A histidine in the loop between two helices marked the site: it began the conserved HPD motif, through which J domains engage Hsp70 chaperones. The target was the J domain of the DnaJ homolog subfamily C member 3 homolog from Dictyostelium discoideum, and the design was a 94-residue helical minibinder.

Target sequence: DYYKILGIQKSATPEEIKKAFKKLAIKNHPDKSTETDKEKAQQIYMDINEAYEALKDEEKRKRYDMGE

Starting binder: QKSKKIVEENIKKVKLALKELDESKKKYGATKKGRKAFMKKFVEIFEKVEDEEAYDLLVDSVNKPYLIAKNSEERIRLTKEYLNKALKEVKKQQ

Predicted starting complex, target first:
């Protein structure tokens, strides 16, 4: 669930989606890691980017919301 | 249209990020320690950014290189490229 990954509601505006993504992209950037869970940090980061790519464009978002 | 003060702050912050990238590479090379050192300084700069356009450009400058680059040397080069683009964009606000 891409909305859950970005920590936003399904009703989120495009601006809210963008703001949520940018905050998480810096917070979870793998280069900030102290090595304890680097592979997990990378997976979380890739999930965040995948969610944003699906939701940032209104046409892609509509397709995702309808079941893809 | 942004105020002159905001534009000057945007330019200063992007230039500082470029300086920190160069300093971390000089000190540590294209290593994990260097990437961590840069990101620590980058976050300090980033947290003081209030302008949304500068914020967007700075996020792209660390996000895109991580996703695109095939190795650490390329990641540093791309980060510098994105920061230079960001600098050009914030200078247009003058």
């Amino acid at each position: 669930d891409y909305y859950k990954i970005l920590g936003i509601q399904k009703s989120a505006t495009p601006e809210e989606i963008k703001k949520a993504f940018k905050k998480l992209a810096i917070k979870n950037h793998p280069d900030k890691s102290t090595e304890t869970d680097k592979e997990k940090a990378q997976q979380i980061y890739m999930d965040i980017n995948e969610a944003y790519e699906a939701l940032k464009d209104e046409e892609k978002r509509k397709r995702y919301d309808m079941g893809e | 249209q942004k105020s002159k003060k905001i534009v000057e702050e945007n330019i200063k912050k992007v230039k500082l990020a470029l300086k920190e990238l160069d300093e971390s590479k000089k000190k540590y090379g294209a290593t994990k320690k260097g990437r961590k050192a840069f990101m620590k300084k980058f976050v300090e700069i980033f947290e003081k950014v209030e302008d949304e356009e500068a914020y967007d450009l700075l996020v792209d400058s660390v996000n895109k290189p991580y996703l695109i680059a095939k190795n650490s040397e390329e990641r540093i080069r791309l980060t510098k490229e994105y920061l230079n683009k960001a600098l050009k964009e914030v200078k247009k606000q003058q």

Every structure and outcome here was computed, and none was measured at the bench. In the starting model, binder helices 2 and 4 met the target loop carrying H29, P30 and D31, while helix 3 reached from that loop to the flanking target helices. Each step was compared with the baseline, the best design up to that point.

In the first step, M39F left predicted binding about the same. On binder helix 2, methionine had rested against target H29, D31 and K32. Phenylalanine kept those partners and added target I26, while binder Y66 lost contact with H29. The gain and loss may have offset each other, and methionine stayed.

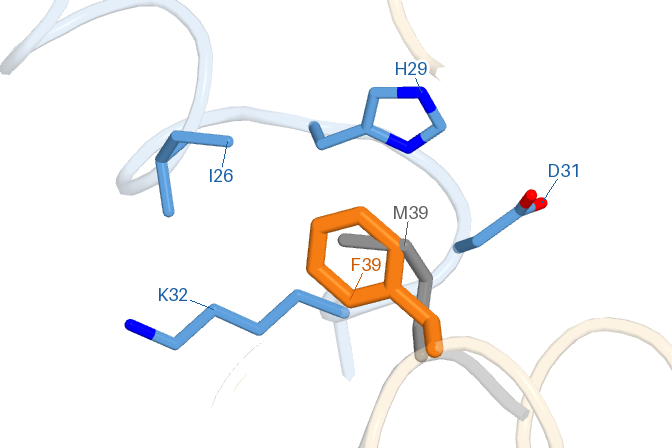
M39F is shown with the old side chain in gray, the new one in orange and target I26, H29, D31 and K32 in blue. Here and below, any dashes link polar atoms that lie close in one sampled model; the text counts only contacts that most of the models share.

With V59Q, predicted affinity fell sharply. The valine, on helix 3, had lain against target K22 and I26, whereas the variant could not be placed reliably. A polar amide probably suited this patch poorly, since isoleucine and the stem of lysine offer only hydrocarbon.

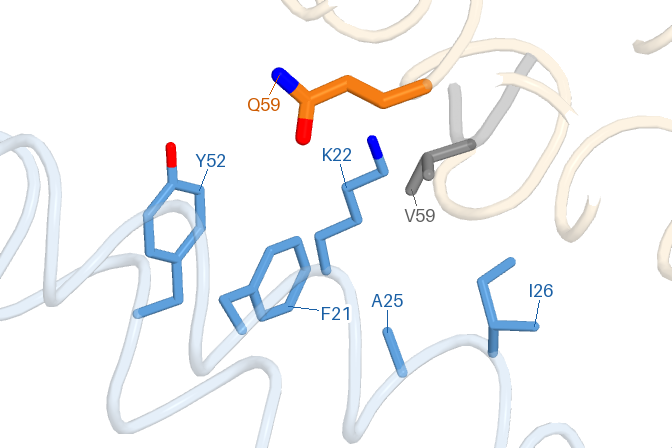
V59Q is shown beside target F21, K22, A25 and I26.

R75Q was predicted to bind better and became the baseline. On helix 4, the arginine's salt bridge to target D31 gave way to a hydrogen bond from glutamine, and binder K36 came into contact with D31 too. Because binder R35 already paired with that aspartate, a compact neutral donor may have fitted better than another arginine.

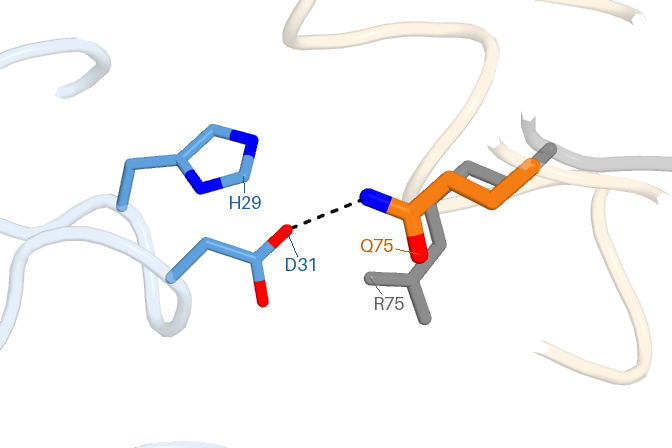
R75Q appears with target H29 and D31.

The paired mutations E52I/Q75I made predicted binding much weaker. Binder E52, on helix 3, had no steady partner at this stage, while Q75 hydrogen-bonded to target D31, which an isoleucine side chain cannot do. That loss was a plausible cause, but the variant's placement was uncertain and neither mutation was tested alone.

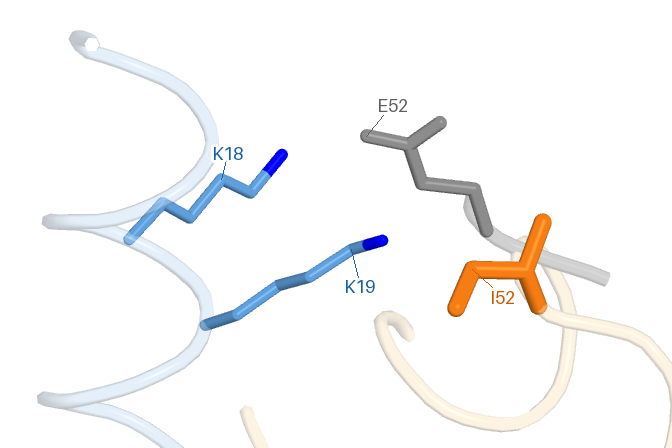
The E52I mutation is drawn near target K18 and K19.

The predicted effect of V59I was negative. Isoleucine touched target K22 and I26 as valine had, but binder D56 no longer lay against K22. The extra carbon on a rigid, β-branched side chain may have been awkward to accommodate.

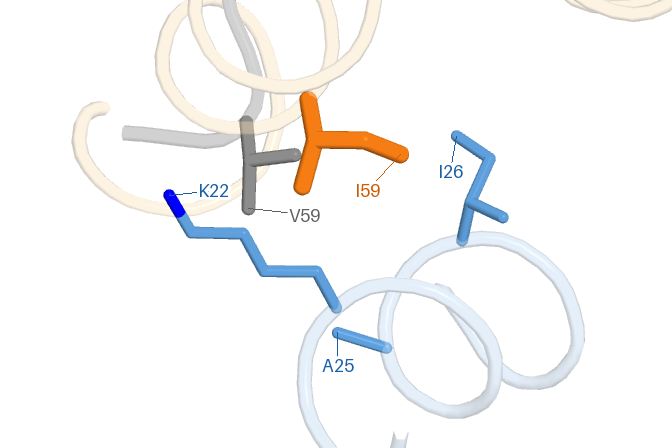
V59I is shown with target K22, A25 and I26.

Y66V was expected to reduce affinity. The helix 3 tyrosine had covered target H29, P30, Q42 and Y45 and hydrogen-bonded to Q42. Valine kept all but Q42, and binder K36 lost its contact with target D31. The ring's reach and its hydroxyl probably both contributed.

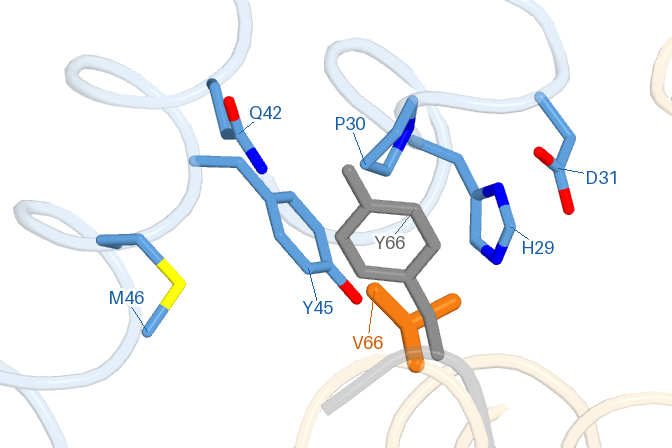
Y66V appears among target H29, P30, Q42 and Y45.

For V62L, predicted binding was weaker. Leucine still touched target H29 from helix 3, but the backbone hydrogen bond to that histidine disappeared, as did the contact of binder K36 with target D31. A larger side chain can disturb a main-chain bond by changing the spacing, which may have happened here.

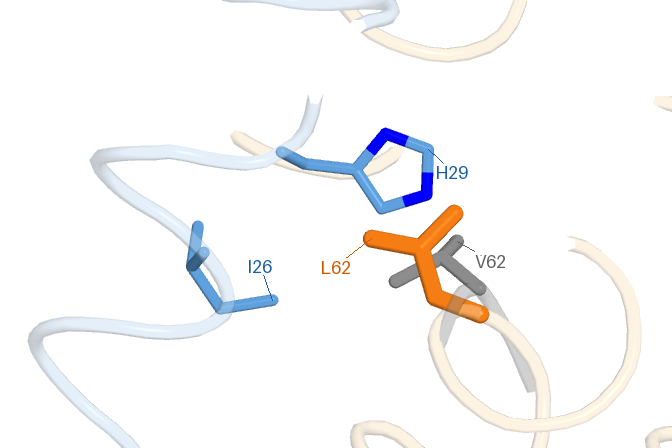
V62L is drawn beside target I26 and H29.

Next came R35K, and predicted affinity dropped steeply. The helix 2 arginine had pressed against target D31 and formed a salt bridge with it; the lysine variant had no dependable bound arrangement. Since the charge was preserved, the result suggested a need for arginine's reach or its flat, hydrogen-bonding guanidinium group.

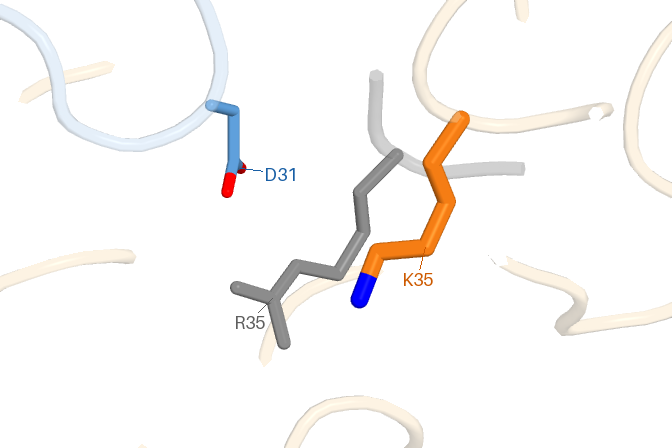
R35K is shown near target D31, with the variant laid onto the earlier design's pose.

M39R was predicted to bind far worse. Methionine had nestled against target H29, D31 and K32, and with arginine the binding geometry became uncertain. Given that phenylalanine was tolerated, the likelier problem was charge, placed in a packed position beside the target's lysine.

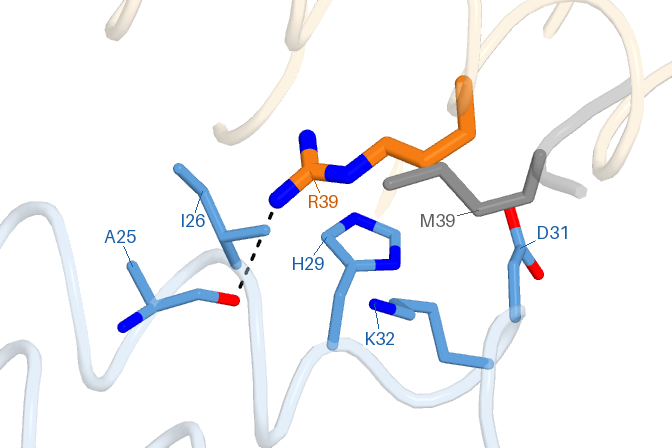
M39R appears with target I26, H29, D31 and K32.

At the same position, M39I had a strongly negative predicted effect. Isoleucine still met target H29, D31 and K32, so the contacts did not explain it. One possibility was that branching near the backbone, absent in methionine and phenylalanine, fitted badly.

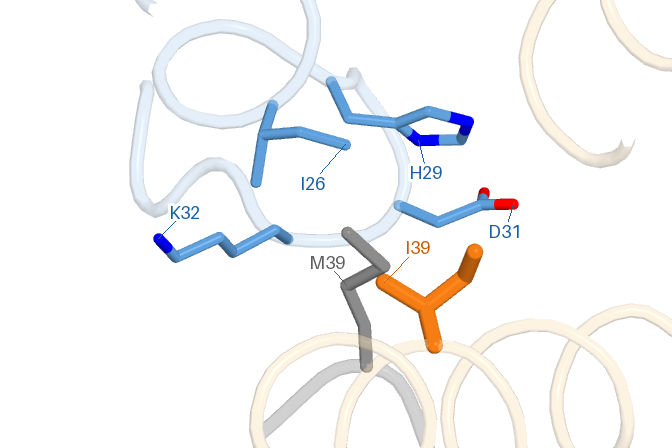
M39I is drawn against target I26, H29, D31 and K32.

With K32E/Q93N, predicted affinity rose, and both mutations joined R75Q in the baseline. Binder K32, on helix 2, had sat close to the like charge of target K38, and glutamate formed a salt bridge there instead. Position 93, on helix 4, had no steady target contact before or after. The charge reversal was thus the likelier cause, although no variant isolated it.

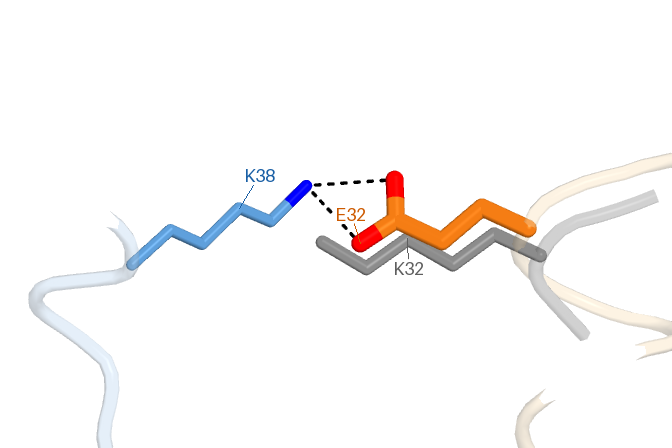
The binder mutation K32E is shown with target K38.

V59L made little difference to predicted binding and was not kept. Leucine added target A25 to K22 and I26, binder F42 and V43 reached I26, and binder E52 formed a salt bridge with K22. Binder D56 lost its packing against K22, as it had with V59I; here the new contacts may have compensated.

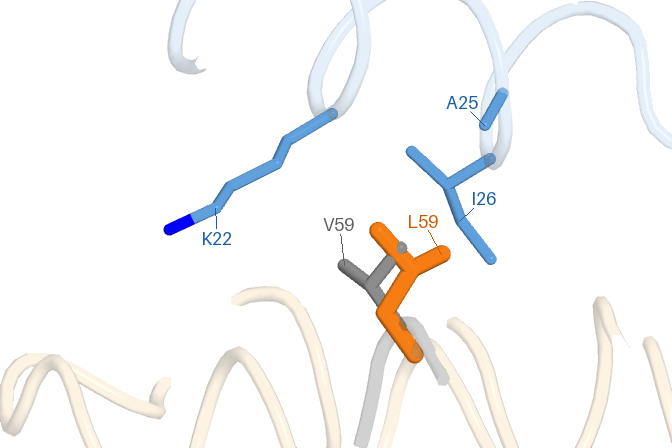
V59L appears beside target K22, A25 and I26.

Y55A was expected to enhance affinity and was carried forward. The helix 3 tyrosine had leaned on target K22, which alanine only grazed, and binder E52 gained a salt bridge to that lysine. Removing the ring may have cleared room for the opposite charges to meet.

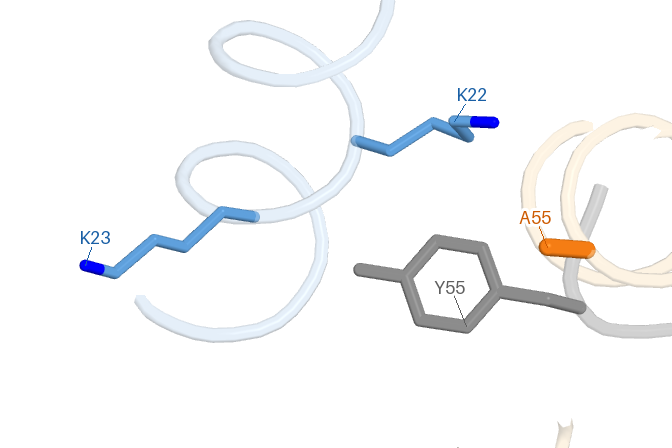
Y55A is drawn with target K22 and K23.

After Q1M, predicted affinity was essentially unchanged, and the baseline stood. Neither residue made steady contact with the target from the binder's N-terminal loop.

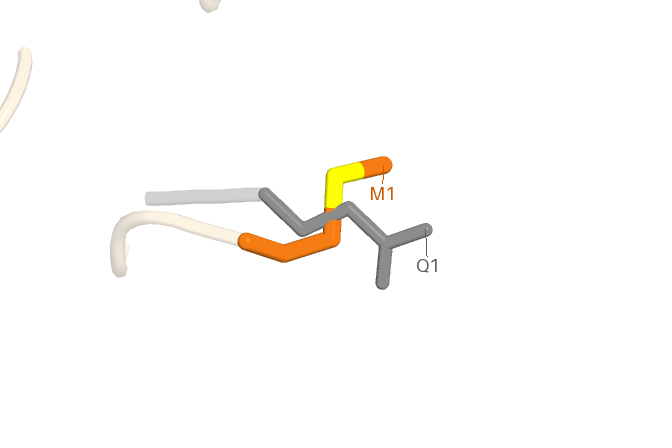
Q1M is shown with no target residue close enough to draw.

E52W gave much weaker predicted binding. Tryptophan spread over target K18, K19 and K22, and binder A55 also met K22, but the salt bridges from binder E52 and D56 to K22 were both lost. Added packing apparently could not replace charge pairing on this lysine-rich surface.

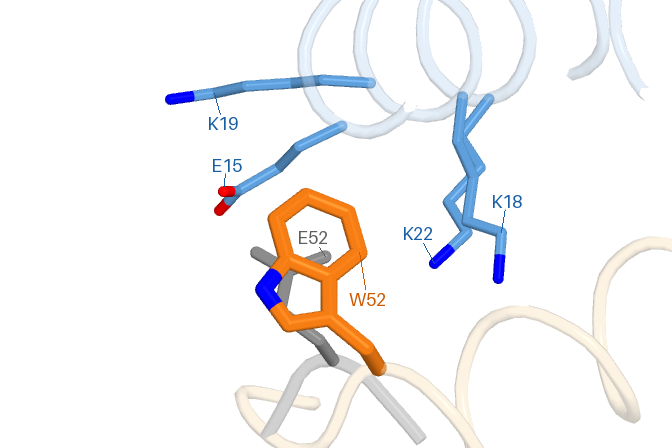
E52W appears among target E15, K18, K19 and K22.

The predicted effect of L67I was about neutral, so leucine remained. From helix 3, isoleucine kept contact with target M46 and N49 but lost Y45, suggesting some latitude in hydrophobic shape here.

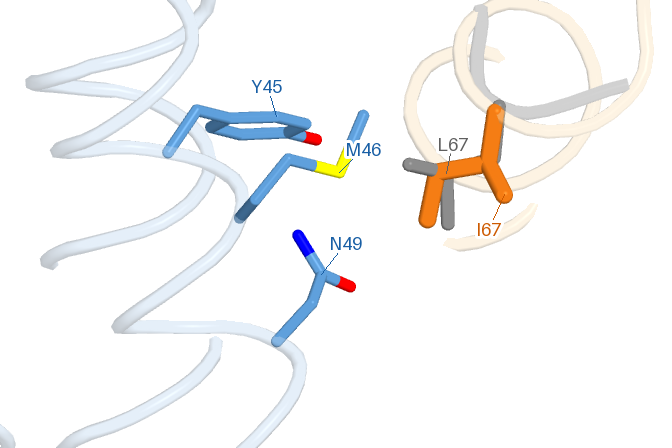
L67I is shown beside target Y45, M46 and N49.

The best design overall was the baseline established by Y55A. It carried K32E/Y55A/R75Q/Q93N and was predicted to bind far better than the start.

Final binder: QKSKKIVEENIKKVKLALKELDESKKKYGATEKGRKAFMKKFVEIFEKVEDEEAADLLVDSVNKPYLIAKNSEEQIRLTKEYLNKALKEVKKNQ

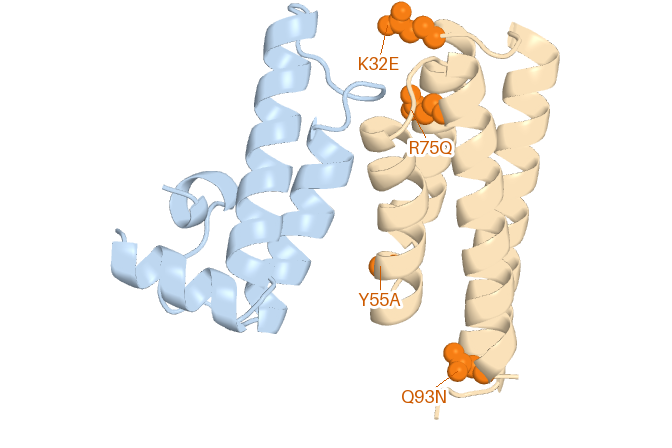
The final complex is shown with the target in pale blue, the binder in pale orange and side chains that differ from the start as orange spheres.

At the target's HPD loop, the predictions favored precise shapes and hydrogen bonds. Target D31 was best served by arginine at binder position 35 and glutamine at 75. Around target H29, the preferred binder residues were methionine or phenylalanine at 39, valine at 62 with its backbone hydrogen bond, and tyrosine at 66, which also reached target Q42. Nearby, binder position 67 accepted leucine or isoleucine, and N63, which was never varied, hydrogen-bonded to target Y45 and N49.

Along the target's helices, the predictions favored valine or leucine at binder position 59 against target I26, and acidic partners for the lysines: binder E32 for target K38, E52 for K22, and D56 for K18 and K22, with a small residue at binder position 55. They argued against lysine at binder position 35, arginine or isoleucine at 39, glutamine or isoleucine at 59, enlarging 62, shrinking 66, and trading the salt bridge at 52 for hydrophobic bulk.